# Reshaping an antibody interface with tubulin-specific chaperone A

The target was tubulin-specific chaperone A from Rhabditomorpha, a small helical protein that assists tubulin folding. The site ran along its helices, where lysines, arginine and glutamates surround a few nonpolar side chains. All binding described here, structures and outcomes alike, was computed by a structure prediction model and never measured.

Target sequence: MDPAALKQVKIQTSVVKRIMKEHACYTKEVEKELQKIEKMKSEARNEDDEYAIKKAEQVLQETRLMISDTARRCVRATEELRKLIKDCSLEECQELTEAKAQVEAASAALSS

Starting antibody Fv: VH: EVQLVESGGGLVQPGGSLRLSCAASGYTFSDYWIHWVRQAPGKGLEWIGGIDPDFGIIIFSPKFKGRFTISADTSKNTAYLQMNSLRAEDTAVYYCARLQVLPGLDYWGQGTLVTVSS VL: DIQMTQSPSSLSASVGDRVTITCRASSSIALLGLHWYQQKPGKAPKLLIYSAILRQSGVPSRFSGSRSGTDFTLTISSLQPEDFATYYCQQSSGGITFGQGTKVEIK

This is the structural model for those sequences.
Amino acid sequence: MDPAALKQVKIQTSVVKRIMKEHACYTKEVEKELQKIEKMKSEARNEDDEYAIKKAEQVLQETRLMISDTARRCVRATEELRKLIKDCSLEECQELTEAKAQVEAASAALSS
Amino acid sequence: EVQLVESGGGLVQPGGSLRLSCAASGYTFSDYWIHWVRQAPGKGLEWIGGIDPDFGIIIFSPKFKGRFTISADTSKNTAYLQMNSLRAEDTAVYYCARLQVLPGLDYWGQGTLVTVSS
Amino acid sequence: DIQMTQSPSSLSASVGDRVTITCRASSSIALLGLHWYQQKPGKAPKLLIYSAILRQSGVPSRFSGSRSGTDFTLTISSLQPEDFATYYCQQSSGGITFGQGTKVEIK
């Protein structure tokens, strides 16, 4: 049993948790941005309003890219955590239990 | 109404310790990072670090690793900055502010003054 | 480790002038990760522009933000007396880094 291996598992579990939260935040933000743009389009009257819609659509495009980016980063981070769990000869402990649970949560969140 | 209130500042001797609190209200505490930012008299803003209270994830500016620690108590909606081995250059107003991924640091406390002198 | 170089460090301008403040990132950062703050003496910073180009609620339309490559710009189209303040850019693409600040003084 190796304290360094335990530390690696704990760190990588936190990395997966952070990326999953970022992904969820960007997903919620896209919904908010779409609602704002829909309202702006329904109320648009002039060129200034059209320019404001264009700026909001630019931000939406970037937010959507962050959803894809965080999803890819999450898959990679989860696979690294799986490898640490598999290669680790740690005795059953809370950190290993949390790591396995995090792998399951990440896989479930990204399958939709 | 979203509010952040810092407390625990004051006068402390060099080498001393002090714990600052950031009490949050008006929103779901675990949905946002709490960040600590300081400002020495007449100087700019300097990021110290932050905590995601949901998962207990902490990040630090490389400058502050070792002497400062960050924690949170979700039952009290409060984040903490523990400062140890204080030096004169740590004299500053200390702010807490919240952050989701977007928008930026949208709500700030009014700050608490820490003065380190003999 | 992304450094934000803000310029100028101070400026003086008259009411009604167009004011431009620039913040340069040491490496590419996303539009979403750049923000602008206003700070008046004795007060906490206040978010003005988020995602480099969007105004925070309640911010007057004379404030705008833009990006060109690694250069980010805050513009005040017609400076008002209440715009006396120090302005900071801030990135959140890797940790958090503030620019050094720009103090705006009225002549």

Numbering is sequential along each chain; antibody residues carry VH or VL, and unprefixed residues belong to the target. At the start, VH D52 and VH D54 formed salt bridges with K21, and CDR-H3 lay around C25. The light chain covered the stretch from K55 to E62.

## Round 1: VH V101F/VL S51D

VH V101F/VL S51D left predicted affinity about the same and was not kept. In CDR-H3, phenylalanine covered E22, C25 and Y26 just as valine had. In CDR-L2, aspartate retained serine's contact with V59 but brought a negative charge near E33. VH S30 lost its backbone hydrogen bond to K21, and VH F55 left K17.

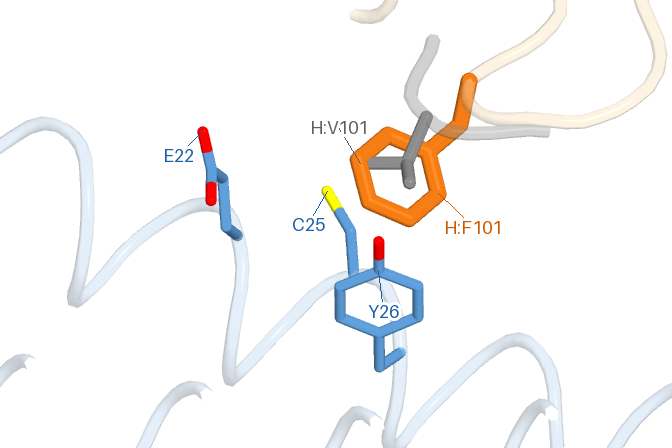
VH V101F beside E22, C25 and Y26, with the old side chain gray, the new one orange and target residues blue. These views use one predicted model apiece and draw its polar contacts as dashes; the text goes by what most predictions agree on, which may be fewer bonds.

## Round 2: VL L32A/L54F

VL L32A/L54F was predicted to bind far worse and was discarded. The CDR-L1 leucine had rested against E62, and the CDR-L2 leucine against V59. The variant could not be placed reliably on the target, and either replacement, or both, could have been responsible.

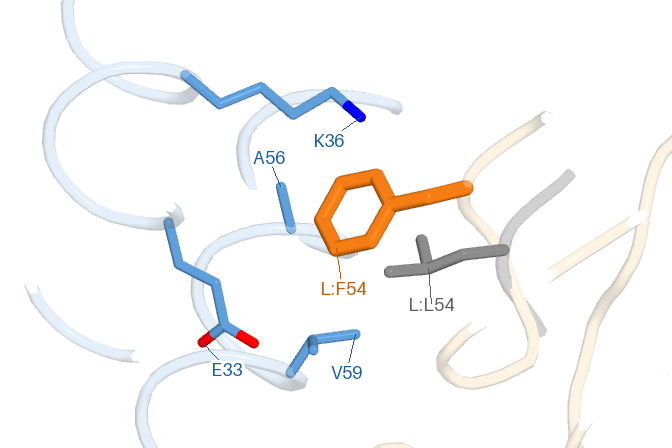
VL L54F with E33, K36, A56 and V59.

## Round 3: VH D54N/VL I53F

With VH D54N/VL I53F, the modelled interaction was about as strong as before, and the working design stood. Neutral asparagine gave up the K21 salt bridge and only grazed K17. Phenylalanine met V59 and E62, where isoleucine had covered K55, Q58 and V59. The antibody shifted: VH D52 also lost K21, while VH F55 reached K10, T13 and S14, perhaps offsetting the losses.

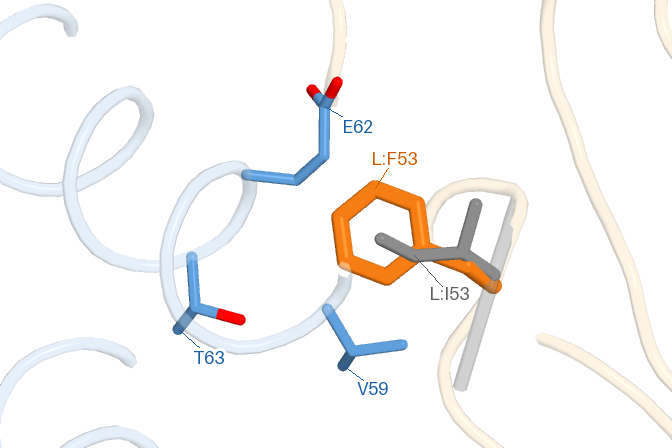
VL I53F near V59, E62 and T63, with the old binder laid onto the new pose.

## Round 4: VH D54E

VH D54E was predicted to be tolerated, without gain, and was not adopted. Glutamate made the same salt bridge to K21 as aspartate, suggesting that the flexible lysine could accommodate either length of acid at this CDR-H2 position.

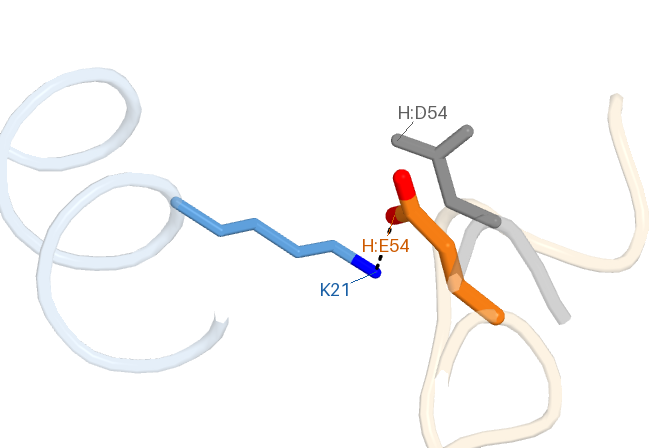
VH D54E beside K21.

## Round 5: VL L31Y

Predicted affinity held level with VL L31Y, so leucine stayed. Leucine had lain against Q58 and E62; tyrosine hydrogen-bonded to Q58, touched V59 and E62, and preserved the backbone hydrogen bond to E62. Nearby, new backbone bonds formed to E62 and K36, and VL L54 traded V59 for K36. The contacts did not explain why this richer network brought no benefit.

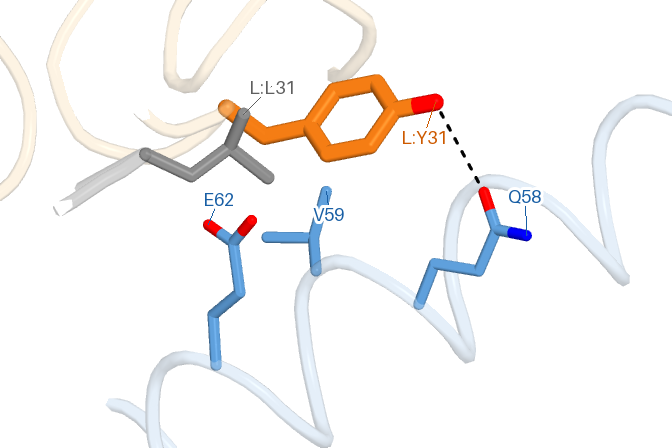
VL L31Y with Q58, V59 and E62.

## Round 6: VH L102H/VL L32H

The modelled interaction got weaker with VH L102H/VL L32H, and the pair was dropped. The leucines had lain against E29 and E62, respectively, and the variant had no dependable binding geometry. Polar histidine may have been a poor substitute against the carbon stem of one or both glutamates.

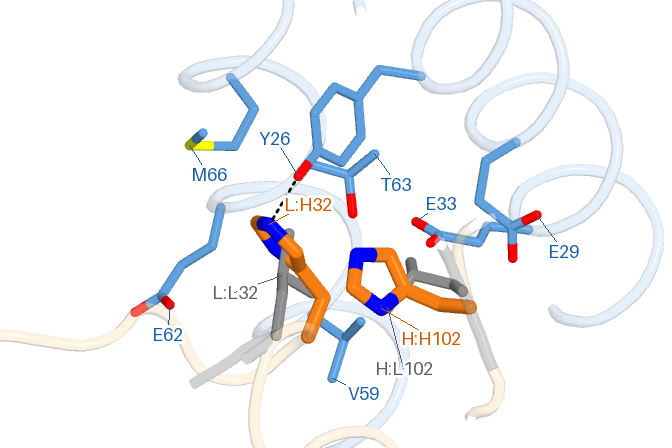
VH L102H/VL L32H amid Y26, E29, E33, V59, E62, T63 and M66.

## Round 7: VL Y50F

VL Y50F made little difference to predicted binding and was not retained. This framework tyrosine had only brushed K36, and phenylalanine made no lasting contact, so the hydroxyl apparently contributed little here.

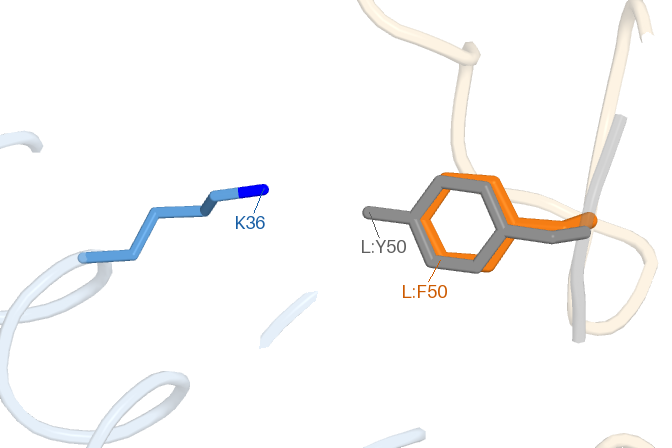
VL Y50F beside K36.

## Round 8: VH F55E/VL L31K

VH F55E/VL L31K was predicted to be damaging and was set aside. The phenylalanine had lain along K17 and K21, the leucine along Q58 and E62. Both new charges looked complementary to those neighbours, yet no reliable complex emerged. Nonpolar packing may have been worth more than charge pairing at one or both positions.

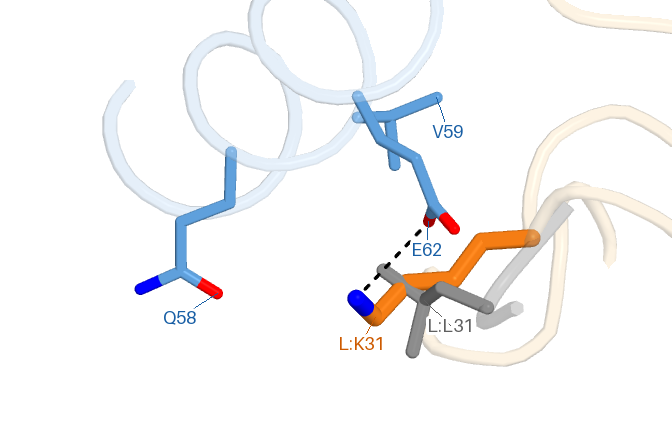
VL L31K with Q58, V59 and E62.

## Round 9: VH D52W/D54E

Predicted affinity rose with VH D52W/D54E, which became the working design. Tryptophan exchanged a salt bridge for packing against K21 and E22, while glutamate maintained the neighbouring bridge to K21. That lysine also gained VH D31 as a partner, though it lost its bond to VH S30. VL L31 picked up V59, and VL L32 a backbone hydrogen bond to E62.

Because VH D54E alone had been neutral, tryptophan was the likely source of the gain, possibly helped by the longer acid. Its broad ring plausibly suited the aliphatic portions of these charged side chains.

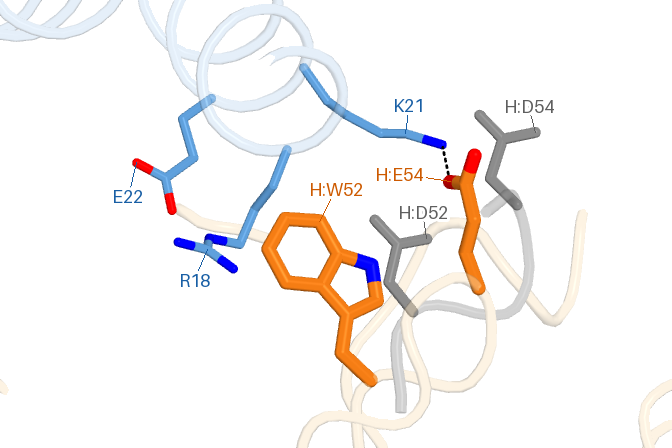
VH D52W/D54E with R18, K21 and E22.

## Round 10: VH D31A/I57G

VH D31A/I57G made predicted affinity fall steeply and was rejected. It removed the CDR-H1 carboxylate paired with K21 and the CDR-H2 side chain resting on R18; glycine may also have loosened its loop. The model settled on no trustworthy arrangement, and the two effects could not be separated.

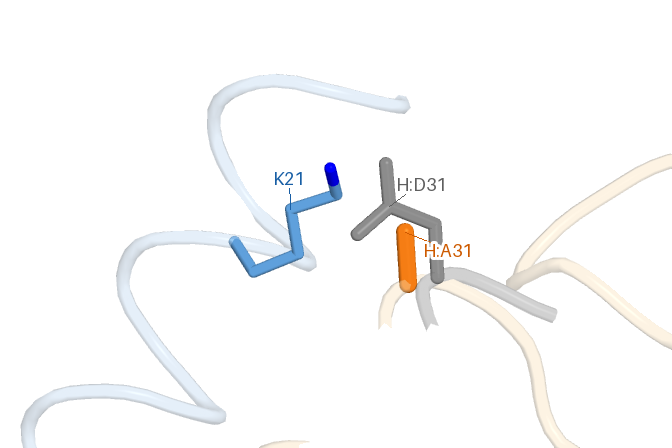
VH D31A beside K21.

## Round 11: VH L102F/P103Q

The CDR-H3 pair VH L102F/P103Q was predicted to bind much worse, leaving the working design unchanged. The leucine had by now been contacting Y26, while the proline had no consistent partner. With the variant's placement uncertain, crowding by the ring and loss of proline's restraint on the loop were only possible explanations.

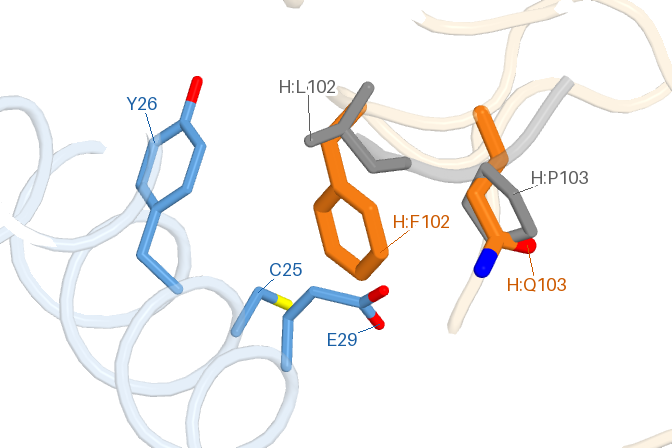
VH L102F/P103Q near C25, Y26 and E29.

## Round 12: VH W52N

VH W52N greatly weakened the modelled interaction, so tryptophan remained. Its ring had covered K21 and E22, whereas the asparagine variant found no convincing position. Asparagine offered neither tryptophan's surface nor the original aspartate's charge, which probably explained the loss.

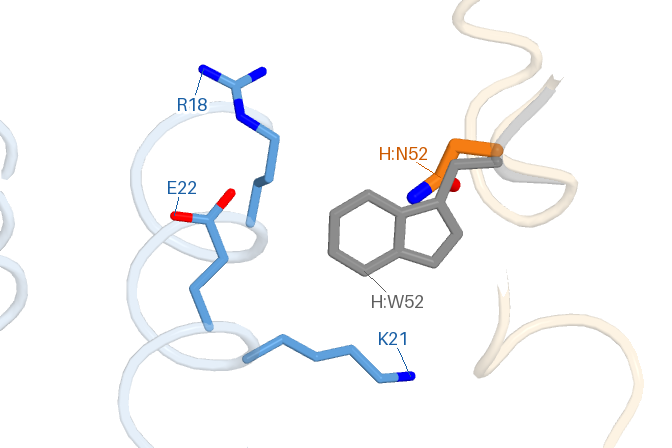
VH W52N near R18, K21 and E22, with the variant laid onto the earlier design's pose.

## Round 13: VL L54F

On its own, VL L54F was predicted to be advantageous and was carried forward. Phenylalanine touched E33, K36, A56 and V59, as leucine did in the working design, but presumably filled the space between the helices more completely. VL I53 gained A56, while VL S51 left V59 and VL G65 lost a backbone hydrogen bond to K55. This cast suspicion on VL L32A in round 2, although the heavy chain had changed since.

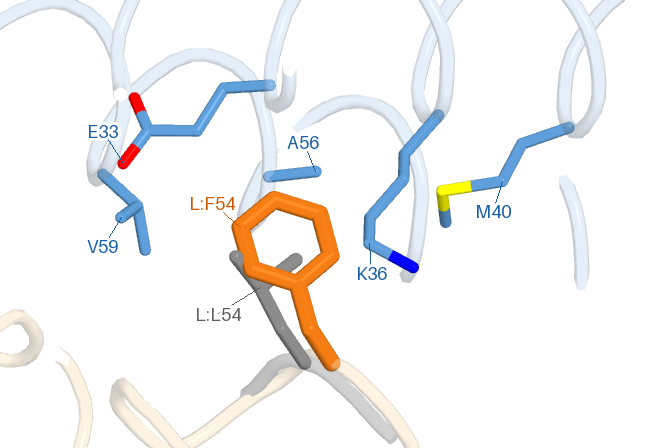
VL L54F among E33, K36, M40, A56 and V59.

## Round 14: VH W52D/E54Y

Predicted affinity dropped sharply with VH W52D/E54Y, and neither replacement was kept. Tryptophan had spanned R18, K21 and E22; the restored aspartate found no stable contact, not even its original salt bridge. Tyrosine forfeited glutamate's bridge to K21 and merely skimmed K17. Both positions thus released K21, and a new contact between VH F55 and S14 evidently could not compensate.

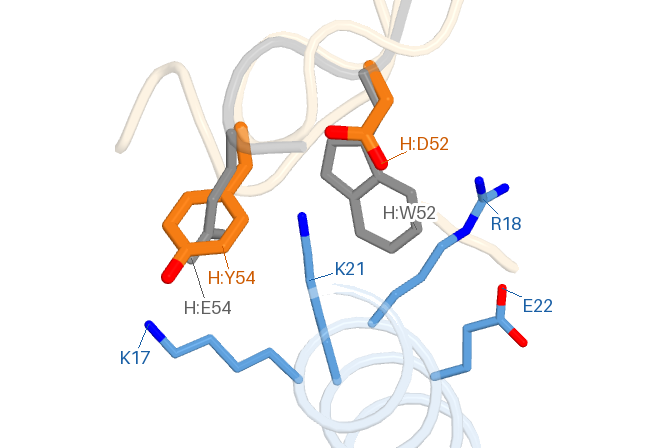
VH W52D/E54Y with K17, R18, K21 and E22.

## Round 15: VH I57V/L102A

VH I57V/L102A was predicted to bind better and entered the working design. Valine scarcely reached R18, where isoleucine had packed, and alanine kept only a glancing contact with E29, where leucine had covered Y26 and E29. Meanwhile VL F54 gained I37. Trimming may have let the antibody seat more closely, but the local contacts did not explain the improvement, and neither replacement was tested alone.

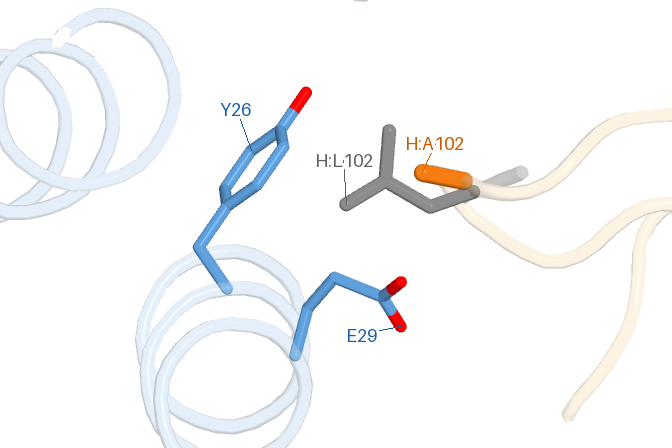
VH L102A beside Y26 and E29.

## The final design

The best design carried VH D52W/D54E/I57V/L102A and VL L54F. It was predicted to bind far better than the start, with a confidently modelled interface.

Final sequence: VH: EVQLVESGGGLVQPGGSLRLSCAASGYTFSDYWIHWVRQAPGKGLEWIGGIWPEFGVIIFSPKFKGRFTISADTSKNTAYLQMNSLRAEDTAVYYCARLQVAPGLDYWGQGTLVTVSS VL: DIQMTQSPSSLSASVGDRVTITCRASSSIALLGLHWYQQKPGKAPKLLIYSAIFRQSGVPSRFSGSRSGTDFTLTISSLQPEDFATYYCQQSSGGITFGQGTKVEIK

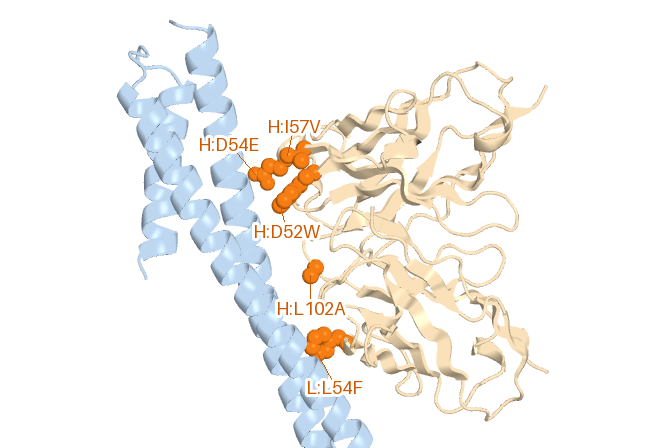
The final complex, with the target pale blue, the binder pale orange and the side chains that differ from the start as orange spheres.

## What this target wants from a binder

Around K21, the predictions favored aromatic packing flanked by acids. VH W52 covered R18, K21 and E22, VH F55 lay on K17 and R18, and VH D31 and VH E54 paired with the lysine. VH Q100 and VH V101 held the C25 region, where a larger ring at VH 101 showed no benefit in its one paired test. Smaller nonpolar side chains at VH 57 and VH 102 were favored together.

Between the helices, the predictions preferred phenylalanine to leucine at VL 54, with VL I53 alongside. Leucines at VL 31 and VL 32 supplied packing and backbone hydrogen bonds to E62, and tyrosine was tolerated at VL 31.

The clearest thing to avoid was a small neutral side chain such as asparagine at VH 52. Paired replacements also argued, less specifically, against stripping the acids around K21, cutting VH 57 to glycine, disturbing VH P103 while enlarging its neighbour, or shrinking VL L32. Exchanging packing residues for polar or charged ones was disfavored in rounds 6 and 8, suggesting that this charged surface offers much of its predicted binding through the carbon stems beneath its charges.